# Shaping a minibinder against a DUF7803 protein

A phenylalanine on one of the target's helices lies where both helices of a 77-residue minibinder can reach it. The target is a DUF7803 domain-containing protein from Magnoliopsida. All structures and binding effects here are computed, not measured, and may be mistaken.

Target sequence: MDVDSQPTMEETILVGDDLMMGPPSPVIPQEIASHVLEGVELCDGILRNLFLCLQINDIEPFCQDELALYRQCAEKRDKELRQRLQDSERKLGLSMPFDQAKERASQLESEVTSLERRLILASGIEGIEGFRQRWSLHGRLTDTKKRLESLKLGMEKRKEDEPSKTSTRKSGFFW

Starting binder: EEEEEEEEGEESEEERRRRRLRRRLRFLQFLRDDIFSIYQYLEQAGRVSEEDVSDLNDLIEAALRIEERLMLRVRAQ

Modelled complex:
């Protein structure tokens, strides 16, 4: 009760903490971008409305409705993009020439290793820039691992039993 | 109670204001990152028009103006 009589500016405005609650937007590989992005609501109009509100209402006042609308739109957008990314990688693992799928998996594994090293290096950077880099790198690492997992699932589904192992067995069978 | 570690007299009003400023600047920087992500998506999808480029540039300029105003308010006080 007495708290609401003398709120500080920090206690009155919660905008920044609410906006930074989710992972960064996913990075879309160029070779599947047209497929992944087709028909997705990108939230650009809602973001524009939020910035117009922030310009008029000096950073202190309440653009809470505009923030909530953008947050909801961006969360839905990014969830859809991530699902499409994983679906596309699984389909590539299933349909791509096997040697090319193995090369893609190796490239993704190398990218995971590179991101892990960069994340370790970023742990030594202090302040808001260090936080921003770790947040971005962690999101990319998580997304890249999921893409690799999905690719491998597609590859496993196509590599079911083949008669080639039977021919090796026929060799041993003569004995 | 004596366990008011968060806001008991150890933090001046000036320190609270600086912490609020840093949180607002961080918020603006993350919001600007979203502008660049959306622009990248539009470009990758082949859906970038001259109007879209102009609108995104206006948004970037607006974000920079808001950040500048906040920095000036802190210095003025």
């Amino acid at each position: 009760m007495d708290v609401d009589s003398q709120p500080t500016m920090e206690e009155t405005i919660l905008v920044g903490d609410d906006l930074m609650m989710g992972p960064p937007s996913p990075v879309i590989p160029q070779e599947i971008a047209s497929h992944v992005l087709e028909g997705v609501e990108l939230c650009d109009g809602i973001l524009r409305n939020l910035f117009l509100c922030l310009q008029i209402n000096d950073i202190e006042p309440f653009c809470q409705d505009e923030l909530a609308l953008y947050r909801q739109c961006a969360e839905k957008r990014d969830k859809e993009l991530r699902q499409r990314l994983q679906d596309s990688e699984r389909k590539l693992g299933l349909s791509m020439p096997f040697d090319q799928a193995k090369e893609r998996a190796s490239q993704l594994e190398s990218e995971v290793t590179s991101l892990e090293r960069r994340l370790i290096l970023a742990s030594g950077i202090e302040g808001i820039e260090g936080f921003r880099q770790r947040w971005s790198l962690h999101g990319r690492l998580t997304d890249t691992k999921k893409r690799l997992e999905s690719l491998k699932l597609g590859m496993e589904k196509r590599k079911e039993d083949e008669p080639s192992k039977t021919s090796t067995r026929k060799s041993g069978f003569f004995w | 109670e004596e366990e008011e570690e968060e806001e008991e007299g150890e933090e001046s009003e000036e320190e609270r204001r600086r912490r609020r400023l840093r949180r607002r600047l961080r918020f603006l920087q993350f919001l600007r990152d979203d502008i660049f992500s959306i622009y990248q998506y539009l470009e990758q999808a082949g859906r970038v028009s001259e109007e879209d480029v102009s609108d995104l540039n206006d948004l970037i300029e607006a974000a920079l103006r808001i950040e500048e105003r906040l920095m000036l308010r802190v210095r003025a006080q």

Every swap is in the binder, and each variant is built on and compared with the best design so far.

## 1. Ser37Pro and Arg73Asn

What do Ser37Pro and Arg73Asn do to the starting design?

The variant is predicted to bind worse and is dropped. Pro37 rests against target Ser25, while Asn73 only grazes target Ile59. The binder shifts, and its Asp55 loses a salt bridge to target Arg48. Proline may distort the first helix, though neither swap is tested alone.

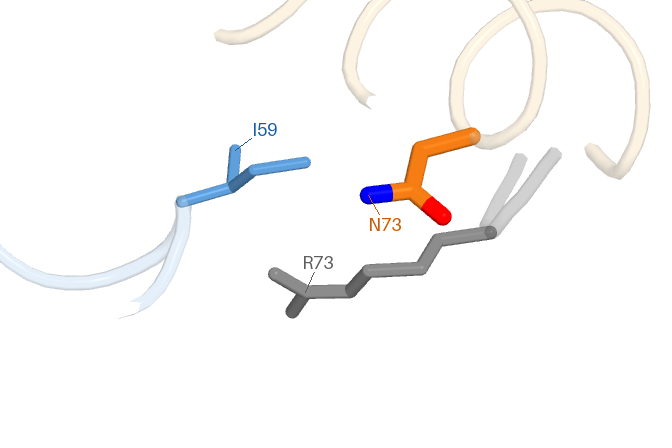
Arg73Asn near target Ile59 (blue), with the old side chain in gray, the new in orange and the old binder laid onto the new pose. Here and below, any dashes link polar atoms that lie close in one sampled model; the description keeps to bonds found in a majority of the models.

## 2. Arg22Met, Tyr41Thr and Leu59Glu

How does a variant with Arg22Met, Tyr41Thr and Leu59Glu rank?

It ranks lower, so the start stays. Tyr41 hydrogen-bonds to the backbone of target Pro26 and nestles among target Ile28, Leu37, Leu42 and Leu81, whereas threonine reaches only Ile28 and Leu37. Glu59 gives up leucine's close fit against target Arg48 and Phe51, Met22 makes no lasting contact, and the pose moves. Lost hydrophobic packing is a plausible cause.

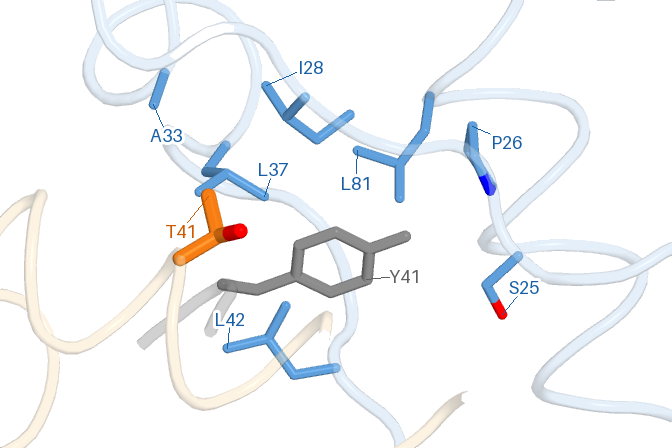
Tyr41Thr with target Pro26, Ile28, Leu37, Leu42 and Leu81.

## 3. Arg69Glu and Arg73Gln

What follows from Arg69Glu and Arg73Gln, late in the second helix?

Predicted affinity is about unchanged, and neither swap is kept. The arginines only skim the target around Asp58, and their replacements make no stable contact, so there seems little to lose.

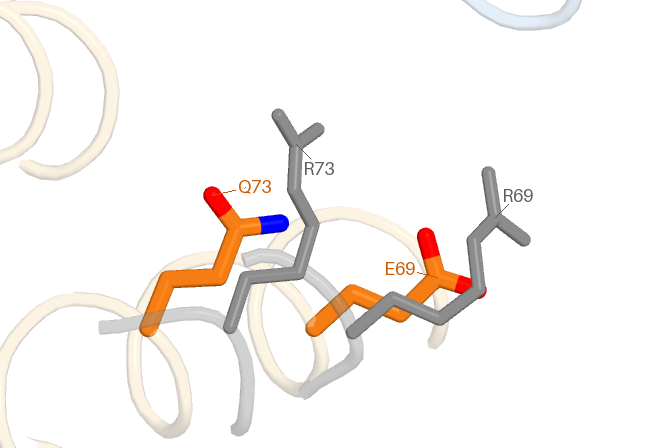
Arg69Glu and Arg73Gln, with the old binder laid onto the new pose and no target residue near enough to draw.

## 4. Arg16Thr and Gln29Ala

Are Arg16Thr and Gln29Ala helpful, harmless or harmful?

The pair is predicted to be helpful, giving a new best design so far. Position 16 has no steady partner either way. Gln29 hardly reaches target Ile128, but Ala29 sits against target Arg132. Binder Arg20 gains a salt bridge to target Glu60, and binder Phe27 meets target Met21 and Ile59, though some packing elsewhere is lost. A small, helix-favoring alanine may let the first helix settle more comfortably.

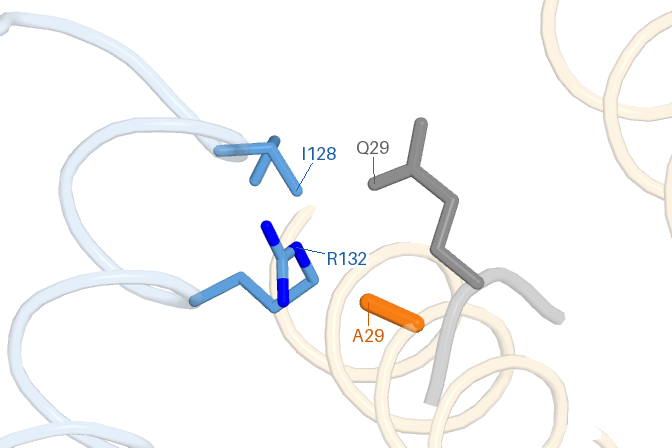
Gln29Ala with target Ile128 and Arg132.

## 5. Phe30Ile and Arg69Lys

Do Phe30Ile and Arg69Lys change the ranking?

The variant ranks about the same and is set aside. Ile30 still touches target Phe131 and Trp135, though not Met21, suggesting that this aromatic patch does not need an aromatic partner. Lys69 loses arginine's hydrogen bonds to the target backbone at Leu54, Gln55 and Asn57, with no evident net cost.

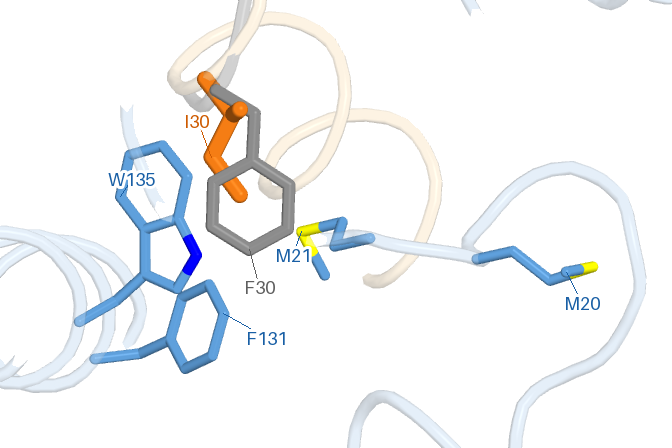
Phe30Ile with target Met20, Met21, Phe131 and Trp135.

## 6. Asp34Glu and Ala62Ile

What happens when Asp34Glu and Ala62Ile enlarge a side chain on each helix?

Together they are predicted to be harmless, but are not adopted. Glu34 preserves the hydrogen bonds to target Ser25 and Tyr70 and the salt bridge to target Arg77, so either acid appears to suit this polar spot. Ile62 lies against target Gln55, as alanine does.

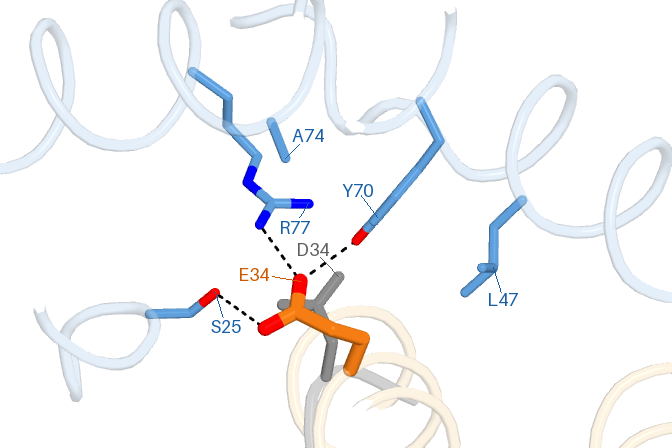
Asp34Glu with target Ser25, Tyr70 and Arg77.

## 7. Phe30Ile, Leu59Asp and Arg69Gln

Where do Phe30Ile, Leu59Asp and Arg69Gln leave predicted affinity?

It stays roughly level, and the best design so far stands. In a shifted pose, Ile30 keeps phenylalanine's partners and adds target Val15. Asp59 retains target Phe51 but not Arg48, and Gln69 lets go of the target backbone. Gains and losses may cancel.

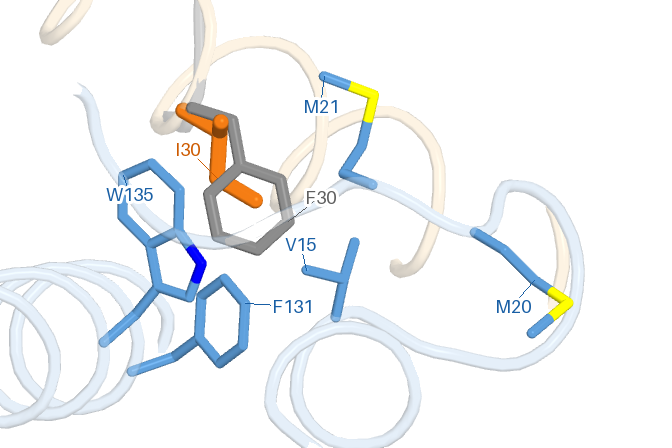
Phe30Ile with target Val15, Met21, Phe131 and Trp135.

## 8. Asp55Asn, Leu59Asn and Ala62Ile

How does the binder fare with Asp55Asn, Leu59Asn and Ala62Ile along its second helix?

It is predicted to bind better, and all three swaps carry forward. Asn55 touches target Arg48 without the former salt bridge, while Asn59 adds a hydrogen bond to that arginine and stays against target Phe51. Ile62 reaches target Phe51 as well as Gln55. A polar partner for the arginine and more hydrophobic cover for the ring may work together, but no single swap can be credited.

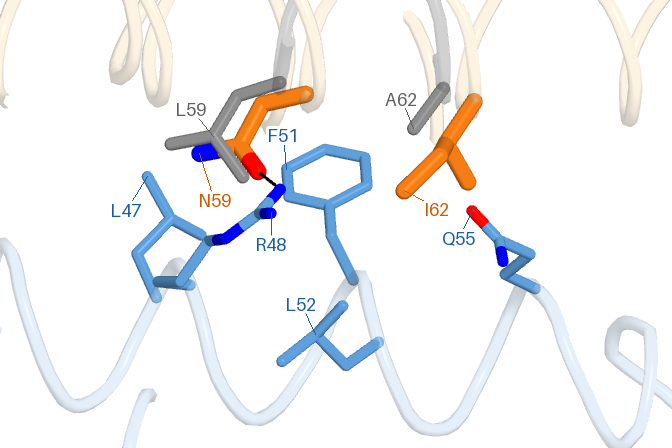
Leu59Asn and Ala62Ile with target Arg48, Phe51 and Gln55.

## 9. Asn55Tyr and Arg65Asn

What is the effect of Asn55Tyr with Arg65Asn?

Predicted affinity decreases sharply, and the variant is discarded. Tyr55 touches target Asp44 as well as Arg48, while Asn65 loses a faint contact with target Gln55. On the other helix, binder Asp34 loses its bonds to target Ser25 and Arg77. The bulky ring may disturb the fit, but the local contacts do not explain so large a drop.

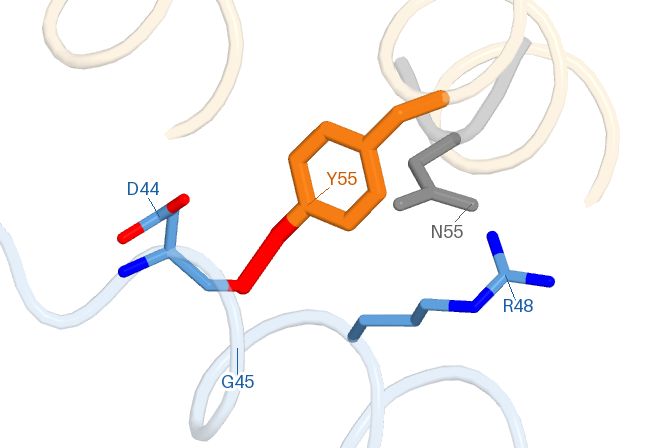
Asn55Tyr with target Asp44, Gly45 and Arg48.

## 10. Asp58Lys and Ala63Pro

Is binding more or less likely with Asp58Lys and Ala63Pro?

By the model, this variant is far less likely to bind, so it is dropped. Asp58 forms a salt bridge with target Arg48, which the positively charged lysine cannot replace. Pro63 still meets target Phe51, but proline lacks the backbone hydrogen that a helix relies on. Either change could be responsible.

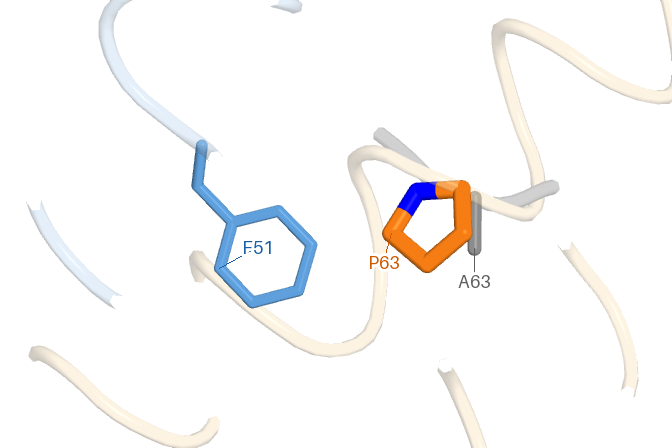
Ala63Pro with target Phe51.

## 11. Phe30Ile and Asn59Asp

How does Phe30Ile do when paired with Asn59Asp?

The ranking hardly moves, and the pair is not retained. Asp59 turns the hydrogen bond with target Arg48 into a salt bridge, and Ile30 holds target Phe131 and Trp135 but not Met21. Binder Asp34 loses its bonds to target Ser25 and Arg77, perhaps offsetting the new charge pair.

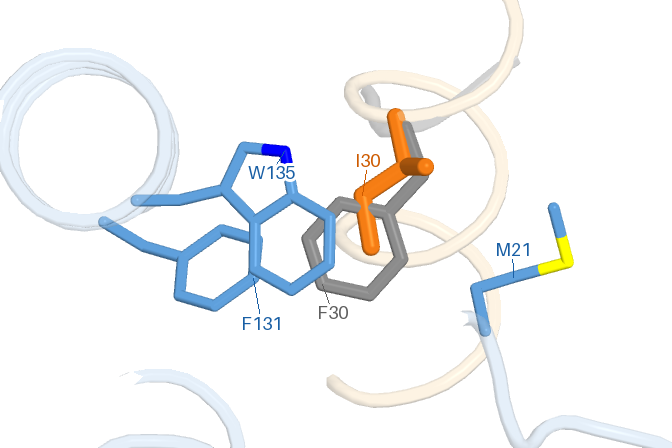
Phe30Ile with target Met21, Phe131 and Trp135.

## 12. Phe30Ser, Ile38Phe and Arg69Gln

What comes of combining Phe30Ser, Ile38Phe and Arg69Gln?

The combination is predicted to be very harmful and is left behind. Small, polar Ser30 keeps target Trp135 but loses Met21 and Phe131. Phe38 spreads from target Asp44 onto target Leu42 and Leu47, and Gln69 gives up only glancing contacts. The pose shifts, and binder Asp34 loses its hydrogen bonds to target Ser25 and Tyr70. An uncovered hydrophobic patch and crowding at position 38 are both possible causes.

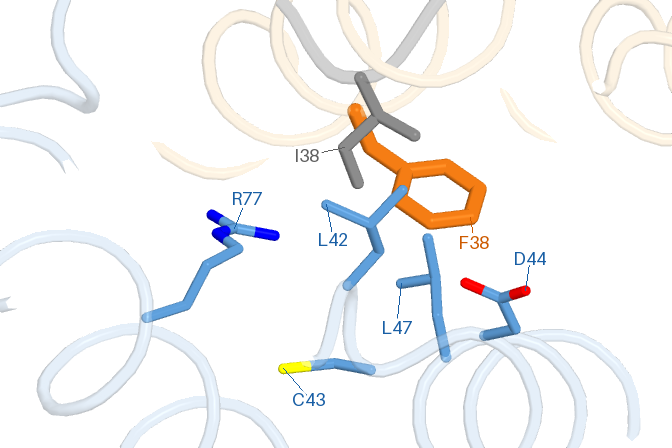
Ile38Phe with target Leu42, Asp44 and Leu47.

## 13. Arg24Lys and Arg26Tyr

Do Arg24Lys and Arg26Tyr, on the first helix, make a difference?

The variant is predicted to bind about as well and is not taken up. Lys24 trades a slight touch on target Glu60 for contact with target Ile59. Tyr26 leans on target Phe131 as arginine does, suggesting that either flat-ended side chain can serve.

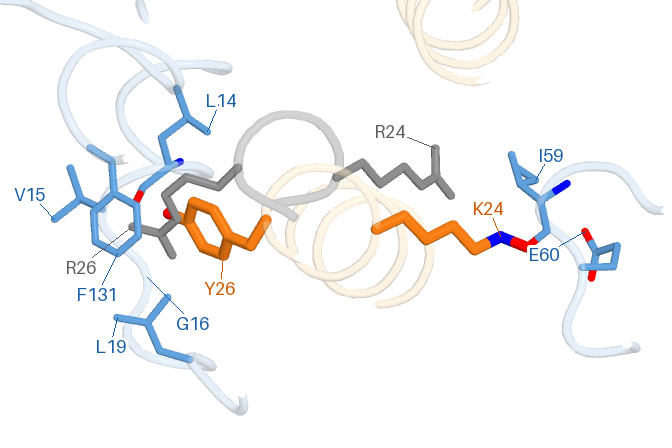
Arg24Lys and Arg26Tyr with target Ile59, Glu60 and Phe131.

## 14. Phe30Ile and Arg32Glu

How does Phe30Ile do when paired with Arg32Glu?

Predicted affinity increases, making this the best design so far. Arg32 has no regular partner, whereas Glu32 forms a salt bridge with target Arg132, taking over from binder Asp33. Ile30 keeps target Met21, Phe131 and Trp135. Since earlier variants containing Phe30Ile rank level, the charge reversal is the likelier contributor, although it is never tested alone.

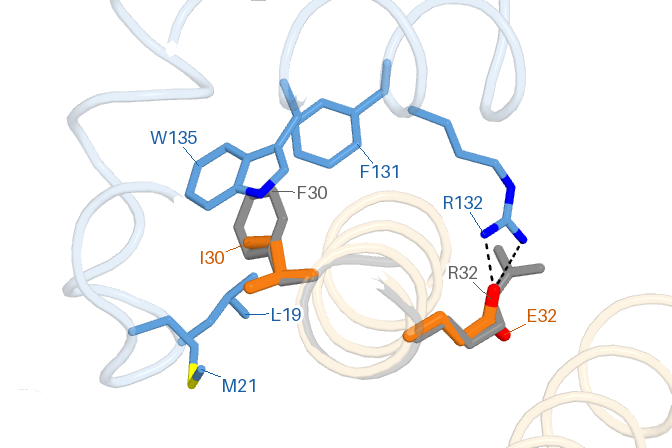
Phe30Ile and Arg32Glu with target Met21, Phe131, Arg132 and Trp135.

## 15. Tyr41Met and Ala45Gln

What do Tyr41Met and Ala45Gln do at the end of the first helix?

They are predicted to be harmless, and the best design so far is unchanged. Met41 loses the hydrogen bond to target Pro26 and the contact with Ile28, but still lies among target Leu37, Leu42 and Leu81. Gln45 adds a hydrogen bond to the backbone of target Leu37, which may compensate.

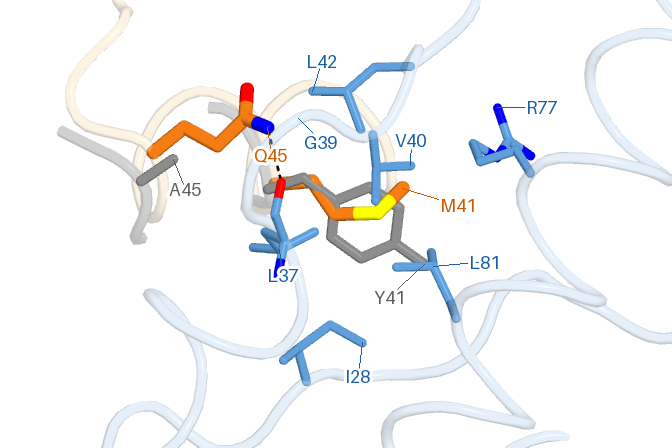
Tyr41Met and Ala45Gln with target Ile28, Leu37, Leu42 and Leu81.

## 16. Leu31Trp and Ile62Met

Where does a variant with Leu31Trp and Ile62Met rank?

It ranks far lower and is rejected. Leu31 fits against target Leu50, Phe51 and Tyr70, and tryptophan also reaches target Leu47, Leu54 and Leu67. Met62 adds target Leu52 and a backbone hydrogen bond to target Gln55. However, binder Phe27 parts from target Met21 and Leu67. The large ring may overfill the pocket and displace its neighbors.

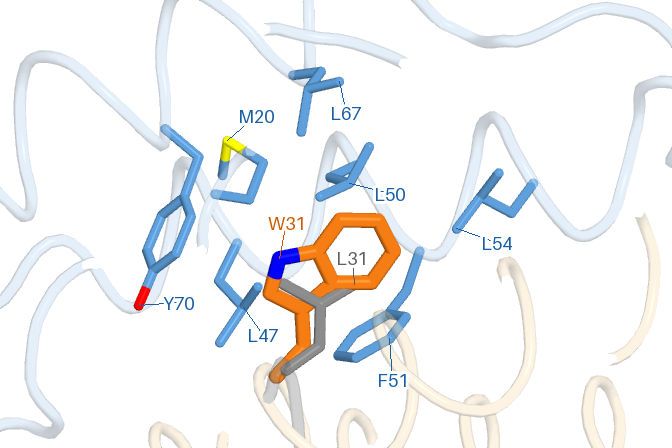
Leu31Trp with target Leu47, Leu50, Phe51, Leu54, Leu67 and Tyr70.

## What this target wants

Variant 14 is the best overall and ranks far higher than the start. It carries Arg16Thr, Gln29Ala, Phe30Ile, Arg32Glu, Asp55Asn, Leu59Asn and Ala62Ile.

Final binder: EEEEEEEEGEESEEETRRRRLRRRLRFLAILEDDIFSIYQYLEQAGRVSEEDVSNLNDNIEIALRIEERLMLRVRAQ

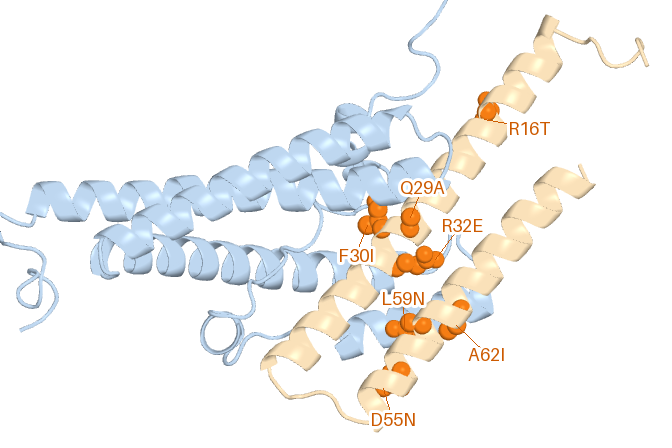
The final complex, with the target pale blue, the binder pale orange and side chains that differ from the start as orange spheres.

On the first helix, the predictions favor a hydrophobic face: Phe27 against target Met21 and Leu67, isoleucine or phenylalanine at 30 against target Phe131 and Trp135, leucine at 31 beside target Phe51, and tyrosine or methionine at 41 among the target's leucines. They also favor an acid at 34 for target Tyr70, with small Ala29 and acidic Glu32 by target Arg132.

On the second helix, they favor Ile62 and Ala63 over target Phe51, and polar or acidic side chains at 55, 58 and 59 around target Arg48.

Because the swaps come in groups, the warnings are inferences. The predictions disfavor proline within either helix, small polar residues at 30 or 41, a positive charge at 58, and bulky aromatics at 31, 38 or 55, even when those rings touch more of the target.